The binder covered a largely nonpolar surface of the lasso peptide biosynthesis B2 protein from Streptomyces, where a group of β-strands lies beside helical segments bearing arginines. The starting design was an 84-residue minibinder that met this surface with four strands of its own.

Target sequence: MAERDTTDPAPPLLVRALAAAALAVAVPAHRLPLRRLVRTIQTLEGLPEANADFARQVHRAVLAVRPAWWGGRLACMEVSLATVIALGLCGRRAHWVLGARALPNEAHAWVQGQGYVLGLEENDPVRPWTAVLITPHHPHE

Starting binder sequence: RKFQVFIFEAGPDVPKVLKALNPQNDDLMDAVLNDFYDKHKDYISKDELQEMFDKVAALKIGKGVHFLVDEGDTTYLLIVKRLQ

Here is the predicted structure of the unmutated complex.
Amino acid sequence: MAERDTTDPAPPLLVRALAAAALAVAVPAHRLPLRRLVRTIQTLEGLPEANADFARQVHRAVLAVRPAWWGGRLACMEVSLATVIALGLCGRRAHWVLGARALPNEAHAWVQGQGYVLGLEENDPVRPWTAVLITPHHPHE
Amino acid sequence: RKFQVFIFEAGPDVPKVLKALNPQNDDLMDAVLNDFYDKHKDYISKDELQEMFDKVAALKIGKGVHFLVDEGDTTYLLIVKRLQ
């Protein structure tokens, strides 16, 4: 492998430390009743939305610090919540999304905002995901 | 009117989709709401049931509504989205 002096590698140490702290909170928090999770995340409504570059950086940091045995969608709640929490600690919001699709029935959690969807493969036209709960939410969307 | 319905069970673990339905008319949608009430009637009052019917009746095309029912450590989530 060639040495890469200016490539965009792993997130900075400070961002990884933030992600680890957020994940430490998200692990117990994801076991809370769904109503409490939704209400808590809704309080971030007033914060400015995280830009795509920063949101992606934080999400990559969460993926980098998670336990290696959290492969696939096994920990989608923890990863998505940690991403939202980490952004919130930086004074930014993103939307935490719970989604569903059928045949077979599946649930998944991810993060989205202007110009980004994190933790979800977008282009499956055969089995599209439906966002069924979004927080913070806009009442008329 | 046509709808898309999901029913979730959200326990301490990853949420699980119990049902995915596409009621093709208002009568079938009403049956879905009544069945959900019957399964959770100890936790849904008659006034709350009426509110569910009212909110579904008021849905505009492309819009949805959700209802949460807390049953101990488990939350049940009913999502209704109007398609047509």
């Amino acid at each position: 492998m060639a040495e890469r002096d200016t490539t965009d590698p792993a997130p900075p140490l400070l961002v990884r430390a933030l992600a680890a702290a957020a994940l430490a909170v998200a692990v117990p928090a994801h076991r809370l009743p769904l109503r409490r999770l939704v209400r808590t995340i809704q309080t971030l409504e007033g914060l400015p939305e995280a830009n795509a570059d920063f949101a992606r950086q934080v999400h990559r940091a969460v993926l980098a610090v998670r336990p290696a045995w959290w492969g696939g969608r096994l920990a989608c709640m923890e990863v998505s919540l940690a991403t939202v929490i980490a952004l919130g600690l930086c004074g930014r919001r993103a939307h935490w999304v719970l989604g569903a699709r059928a045949l077979p029935n599946e649930a998944h959690a991810w993060v989205q905002g202007q110009g980004y969807v994190l933790g979800l493969e977008e282009n499956d036209p055969v089995r599209p995901w439906t966002a069924v709960l979004i927080t913070p939410h806009h009442p008329h969307e | 009117r046509k709808f898309q319905v999901f029913i979730f069970e959200a326990g301490p673990d990853v949420p699980k989709v119990l049902k995915a339905l596409n009621p093709q008319n208002d009568d079938l949608m009403d049956a879905v709401l009544n069945d959900f009430y019957d399964k959770h009637k100890d936790y849904i009052s008659k006034d709350e049931l009426q509110e569910m019917f009212d909110k579904v009746a008021a849905l505009k095309i492309g819009k949805g509504v959700h209802f949460l029912v807390d049953e101990g450590d488990t939350t049940y989530l009913l999502i209704v989205k109007r398609l047509q």

In the starting complex, binder residues F6, F8 and V17 gathered around target A100, while binder L77 and I79 rested on target L133 and V132, respectively. Toward the helical side, binder P15 lay against target M77 and L98, binder A10 and T75 touched target L34, and binder L68 and D70 engaged target R35. All structures and binding outcomes described here were predicted by computer, and none was measured. Each mutant was compared with its parent, the best design up to that point.

The F6→V change shortened a residue in the binder's first strand whose ring had rested on target A100, R101, T130 and V132. The mutant was expected to be a weaker binder and was set aside. It could not be placed reliably on the target, so its contacts were unknown, but valine probably covered too little of the patch that the ring had spanned.

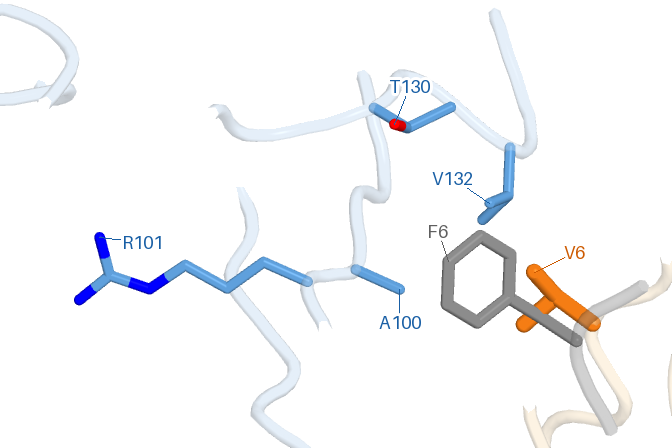
Binder change F6→V beside target A100, R101, T130 and V132, with the old side chain in gray, the new one in orange and target residues in blue. Throughout, dashed lines are the polar contacts of just the one model drawn; a bond that most other predictions lack is treated as absent in the text.

In the second strand, A20→L enlarged a binder residue that only grazed target loop residues A102 and N105. The modelled interface deteriorated, and alanine stayed. No dependable arrangement of the complex emerged, leaving crowding against the loop as an untested explanation.

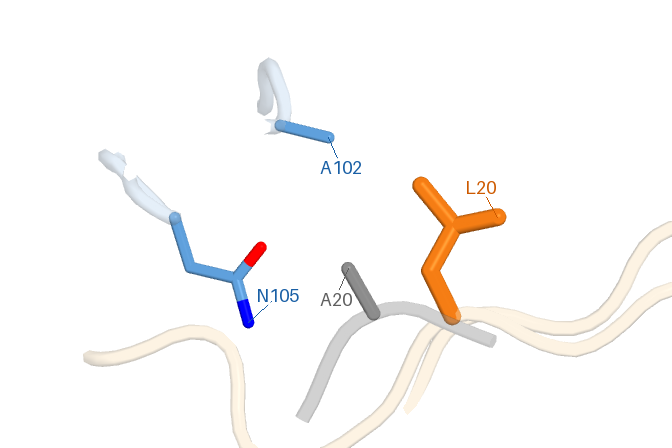
Binder change A20→L near target A102 and N105.

Binder L68, in the third strand, lay against target R35 and formed a backbone hydrogen bond to it. With L68→Q, the design was expected to bind more weakly, and the parent was retained. The mutant's position on the target was uncertain. Leucine may suit the hydrocarbon portion of the arginine side chain better than a polar amide does.

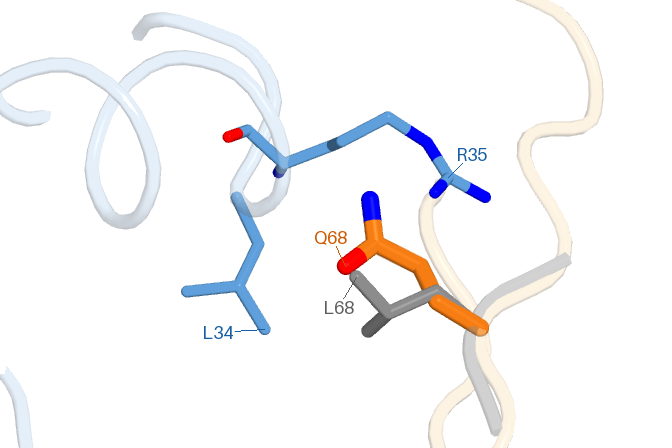
Binder change L68→Q beside target L34 and R35, with the mutant superimposed on the parent's pose.

L18→E put a negative charge in the binder's second strand, where leucine had made only glancing contact with target N105. Predicted binding was essentially unchanged, and the change was not adopted. Glutamate brushed N105 just as lightly, suggesting that this side chain contributed little to the interface.

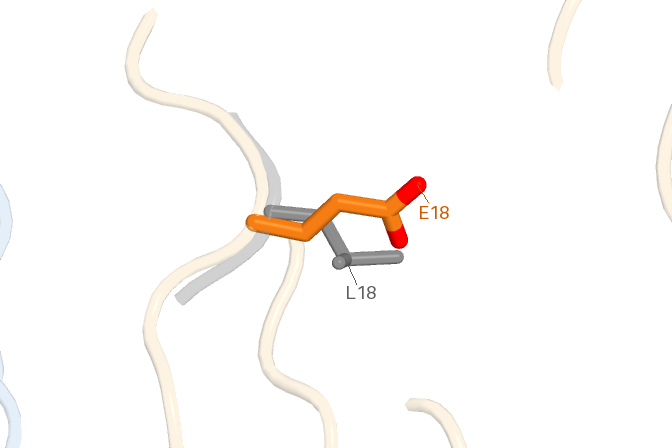
Binder change L18→E, with no target residue near enough to be drawn.

In the same strand, P15→F replaced a proline that touched target M77 and L98. The modelled interface improved greatly, and the mutant became the parent. Phenylalanine kept both contacts and also reached target C76, A107, H108 and A109. Nearby, binder P12 came to rest on target R31 and binder D13 formed a salt bridge with that arginine, although binder F8 lost contact with target L98. The ring probably filled a hydrophobic recess between helix and strands that proline had only partly occupied, and the new loop contacts may have added to the gain.

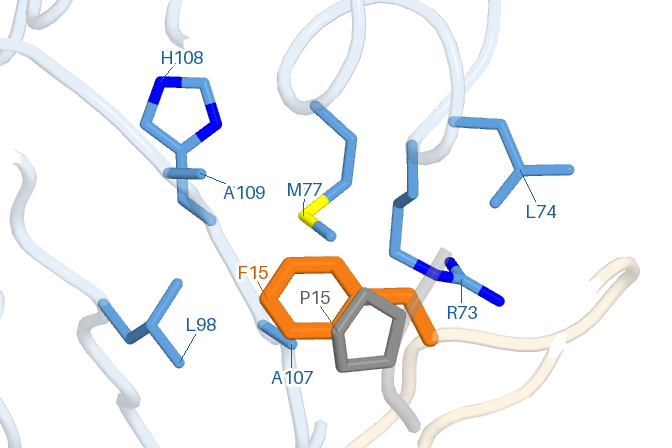
Binder change P15→F among target R73, L74, M77, L98, A107, H108 and A109.

A10→K placed a long, positively charged side chain in the binder's first strand, where alanine had touched target L34. This mutant was expected to be a stronger binder, and K10 was carried forward with F15. Lysine still lay against L34 and added hydrogen bonds to the target backbone at H30 and L32, while binder F15 lost contact with target A109. Backbone carbonyls near the end of a helix often lack partners, and lysine plausibly had the length to offer them its amino group.

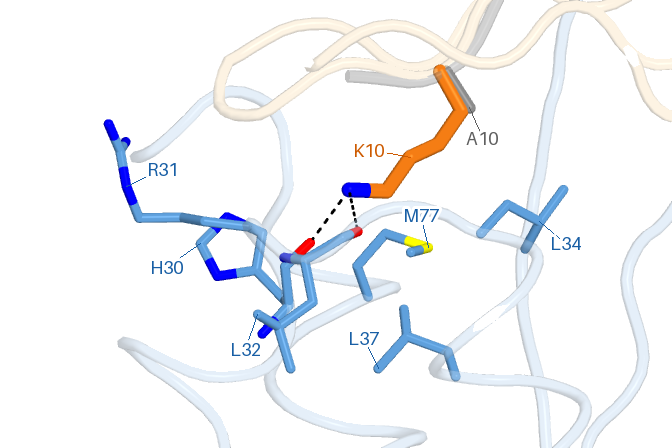
Binder change A10→K beside target H30, R31, L32, L34, L37 and M77.

K10→E reversed the charge of the binder residue that now touched target L34 and bonded to the backbone of H30 and L32. The modelled interface deteriorated sharply, so lysine was kept. Glutamate lost both of those hydrogen bonds, though it formed another to the backbone of target L34 and touched L34 and M77, and binder F15 regained target A109. A carboxylate cannot donate hydrogen bonds to carbonyl oxygens and may have been repelled by them, despite the arginines in this part of the target.

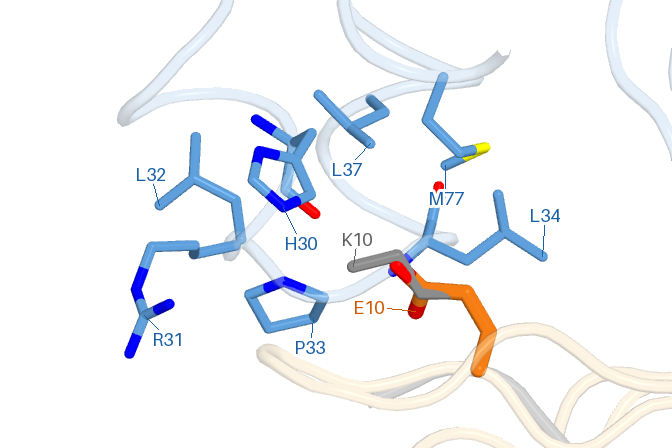
Binder change K10→E beside target H30 through L34, L37 and M77.

In the third strand, H66→W enlarged a binder ring that leaned on target L133. A weaker binder was predicted, and histidine remained. Tryptophan touched the same leucine and gained no other partner, so the contacts did not explain the decline.

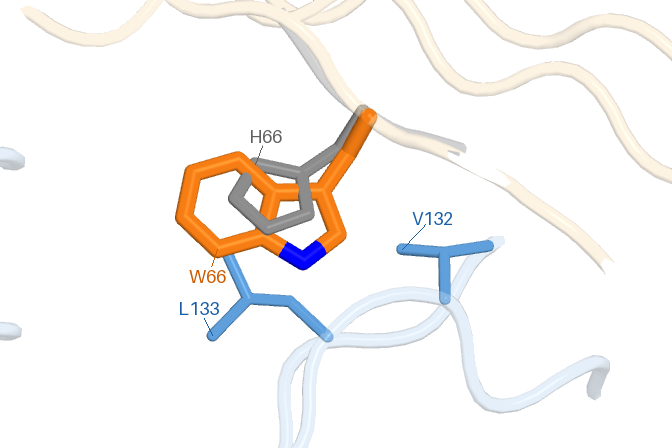
Binder change H66→W next to target V132 and L133.

The Q4→K mutant altered a first-strand residue that scarcely reached target T130. It was expected to bind about as well as the parent and was not taken further. Lysine made no consistent contact with the target. A salt bridge appeared elsewhere, between binder D13 and target R73, without evident benefit. Position 4 seemed to lie at the margin of the site.

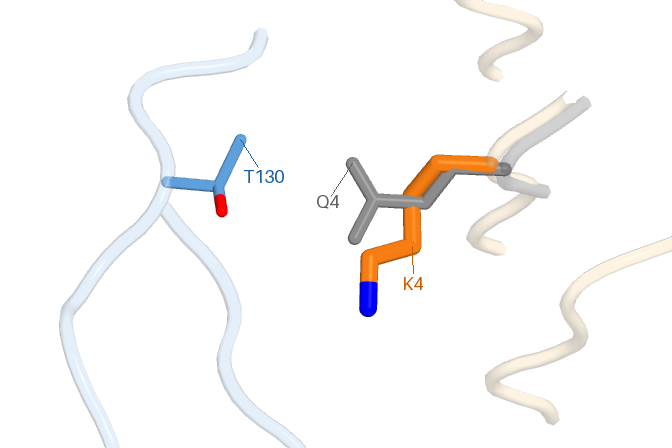
Binder change Q4→K near target T130.

F6→R exchanged an aromatic ring for a charged side chain where the parent rested on target A100, T130 and V132. The mutant was expected to be a much weaker binder and was discarded. Arginine found no lasting partner on the target, and binder V17 lost contact with target A100. A flexible cation was probably a poor match for this mostly nonpolar patch, particularly with target R101 close by.

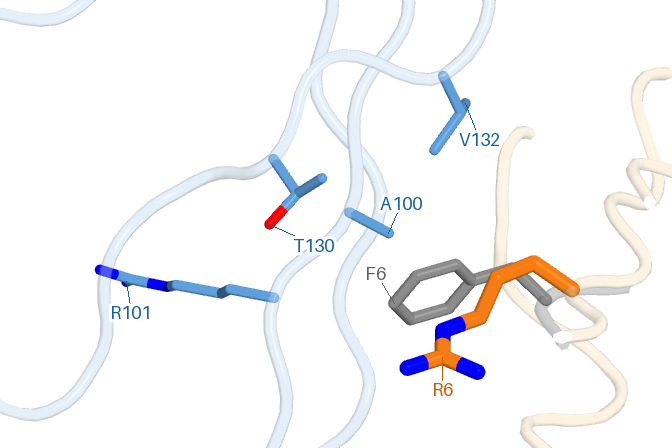
Binder change F6→R beside target A100, R101, T130 and V132.

Binder V17, in the second strand, sat against target A100, N105, E106 and A107, and V17→T swapped one of its methyl groups for a hydroxyl. The modelled interface deteriorated, leaving the parent in place. Threonine still touched target N105 and formed a hydrogen bond to the backbone of E106, but the rest of the packing disappeared. Since the two side chains are similar in shape, the new bond apparently did not repay the loss of nonpolar contact.

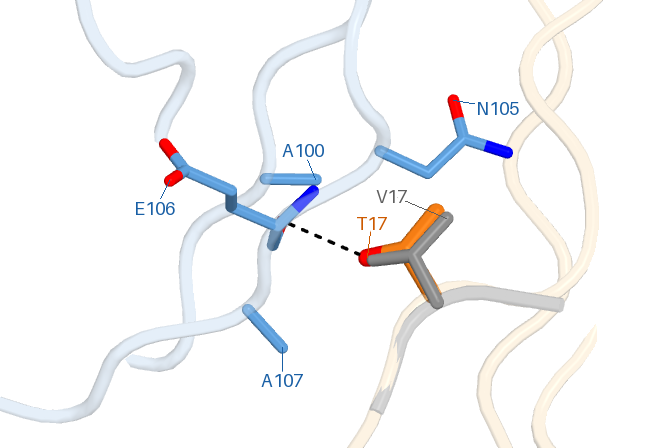
Binder change V17→T among target A100, N105, E106 and A107.

In the fourth strand, T75→L replaced a threonine that both touched target L34 and hydrogen-bonded to its backbone. Predicted binding fell steeply, and the change was dropped. The mutant had no well-defined placement from which to read contacts. Loss of the hydroxyl, added bulk or both could have been responsible.

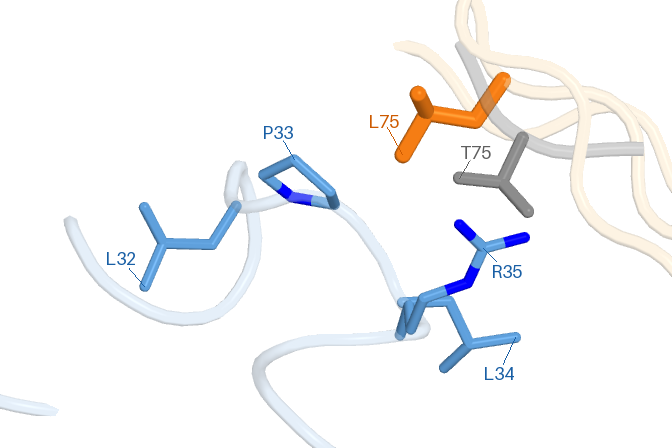
Binder change T75→L near target L32, P33, L34 and R35.

F6→W introduced a larger ring system where binder phenylalanine touched target A100, T130 and V132. The modelled interface held level, and the parent kept phenylalanine. Tryptophan retained target A100 and V132 and reached R101 and A102 in place of T130, while binder F15 lost target C76. The patch appeared to accept another flat aromatic face without rewarding the extra size.

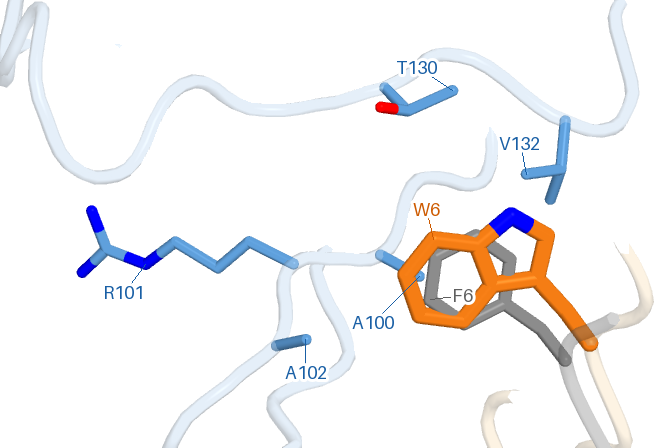
Binder change F6→W beside target A100, R101, A102, T130 and V132.

L68→E brought an acidic side chain to a binder position that lay against target L34 and R35 and made a backbone hydrogen bond to the latter. The result was expected to be a weaker binder, so leucine stayed. Glutamate preserved the contacts with R35 and added a salt bridge to it, but no longer touched L34. As with glutamine, a polar group seemed a poor substitute for leucine here, and the ion pair may not have offset the cost of stripping water from the carboxylate.

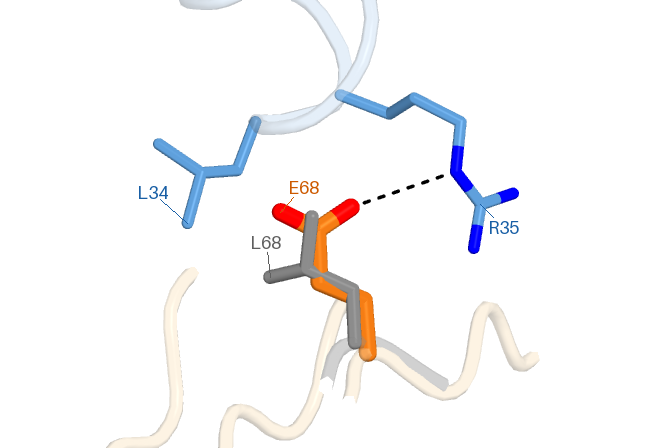
Binder change L68→E beside target L34 and R35.

In the loop between the binder's first two strands, P12→N replaced a proline resting on target R31. The modelled interface deteriorated, and proline was retained. Asparagine also touched R31, so the local contacts offered no clear reason, although binder H66 lost contact with target L133. Proline's rigidity may have helped hold the loop in shape.

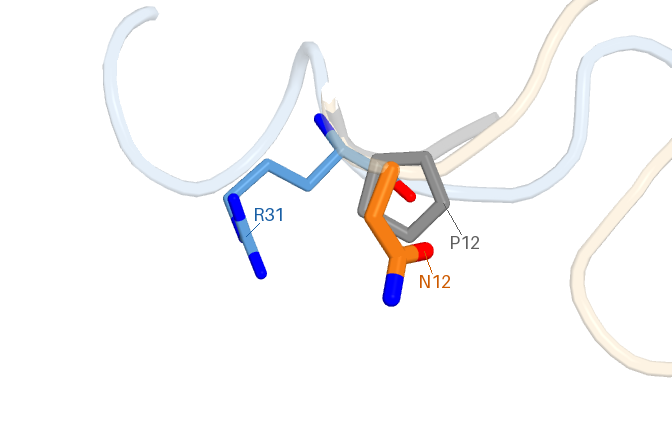
Binder change P12→N next to target R31.

V69→I added a carbon to a third-strand residue that only skimmed target R35. No appreciable difference in binding was predicted, and valine remained. Isoleucine made the same marginal contact. Side chains alternate between the faces of a strand, so this one probably pointed away from the surface engaged by binder L68 and D70.

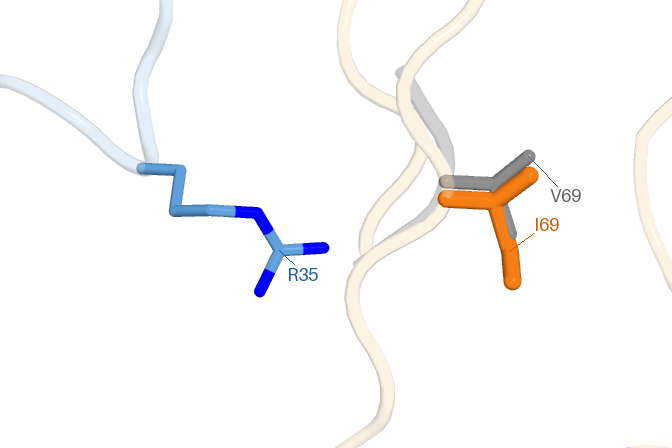
Binder change V69→I near target R35.

I79→Y put an aromatic residue in the binder's fourth strand, where isoleucine had touched target V132. The modelled interface improved, and Y79 joined K10 and F15 in the parent. Tyrosine covered target T130 as well as V132. Binder H66 gained a hydrogen bond to the backbone of target V132, binder L77 reached that same valine, and binder F15 recovered target A109. In exchange, binder F6 lost target V132, and binder L68 and L77 lost target L34. The longer side chain may have settled the binder more closely against this target strand.

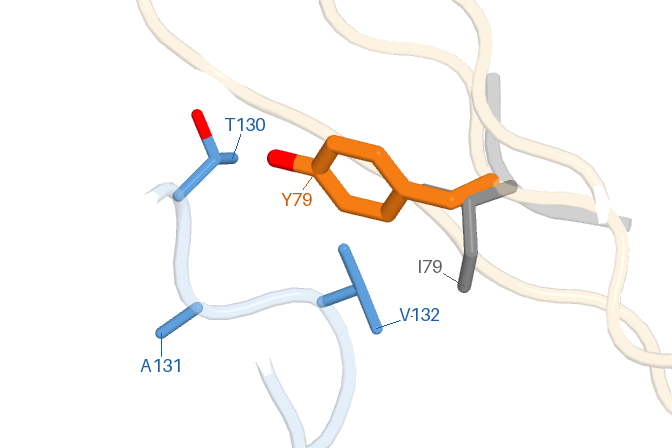
Binder change I79→Y beside target T130, A131 and V132.

T75→Y placed a phenol ring where binder threonine touched target L34 and bonded to its backbone. The mutant was expected to be a weaker binder than the new parent and was not kept. Tyrosine spread across target P33, L34 and R35 but lacked the hydrogen bond. Binder K10 also lost its bond to target L32, and binder F15 and D70 lost their packing against target A109 and R35, respectively. Together with the leucine mutant, this suggested that the position favored a small side chain with a hydroxyl close to the main chain.

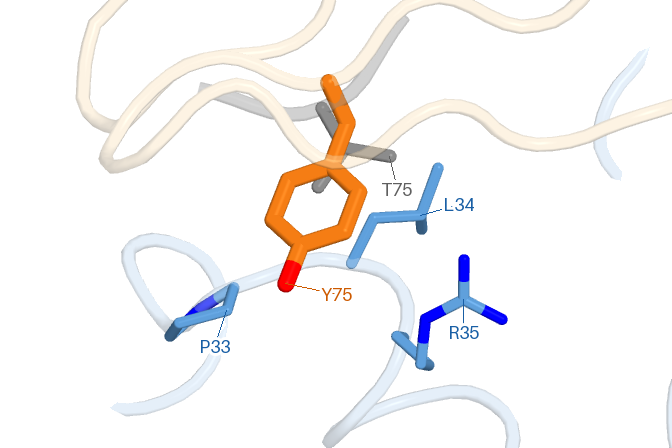
Binder change T75→Y beside target P33, L34 and R35.

F6→M substituted a flexible nonpolar chain for the binder ring, which in this parent touched target A100, R101 and T130. The modelled interface deteriorated, and phenylalanine stayed. Methionine reached only A100, while binder V17 lost target A100 and E106 and binder F15 lost target A109. Hydrophobicity alone seemed insufficient, since of the replacements tried here only the aromatic one had matched phenylalanine.

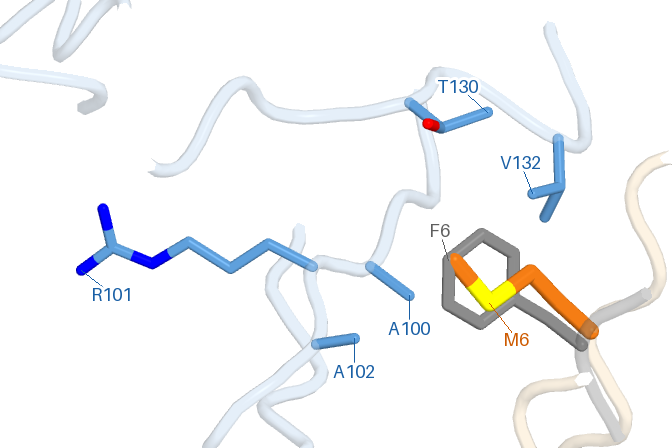
Binder change F6→M beside target A100, R101, A102, T130 and V132.

The best design overall carried A10→K/P15→F/I79→Y. It was expected to be a much stronger binder than the starting design, and its interface was predicted with confidence.

Final binder sequence: RKFQVFIFEKGPDVFKVLKALNPQNDDLMDAVLNDFYDKHKDYISKDELQEMFDKVAALKIGKGVHFLVDEGDTTYLLYVKRLQ

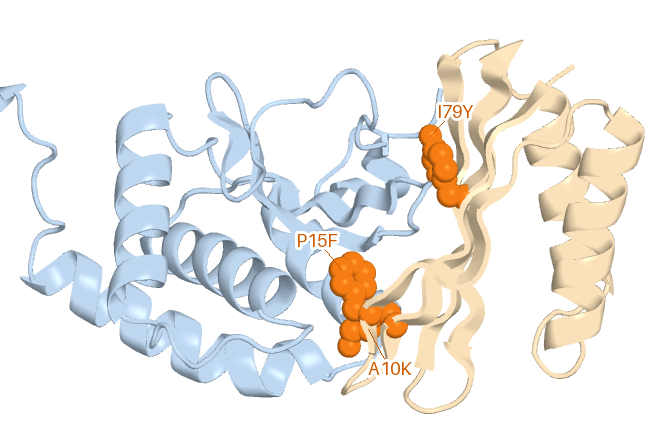
The whole final complex, with the target in pale blue, the binder in pale orange and side chains that differ from the start as orange spheres.

Taken together, the predictions favored a binder that laid aromatic and other nonpolar side chains over the target's strands. The largest gain came from phenylalanine at binder position 15, set between target M77, L98 and A107 through A109. Position 6 called for an aromatic ring, phenylalanine or tryptophan, over target A100, with a nonpolar valine nearby at position 17. Tyrosine was preferred to isoleucine at position 79, over target T130 and V132. Binder F8, H66 and L77 completed this surface, although F8 and L77 were never varied.

On the helical side, the predictions favored hydrogen bonds to the target backbone, from a long lysine at binder position 10 to H30 and L32 and from a compact threonine at position 75 to L34. Target R31 and R35 were each met by a nonpolar binder residue, P12 and L68 respectively, with salt bridges supplied by the neighboring D13 and D70. The changes to avoid were non-aromatic residues at binder position 6, an acid at 10, polar replacements at 12, 17 and 68, and bulkier residues at 20, 66 and 75. The substitutions tried at 4, 18 and 69 made little difference. At 17 and 68, a new hydrogen bond or salt bridge did not improve predicted binding when it came at the expense of nonpolar contact.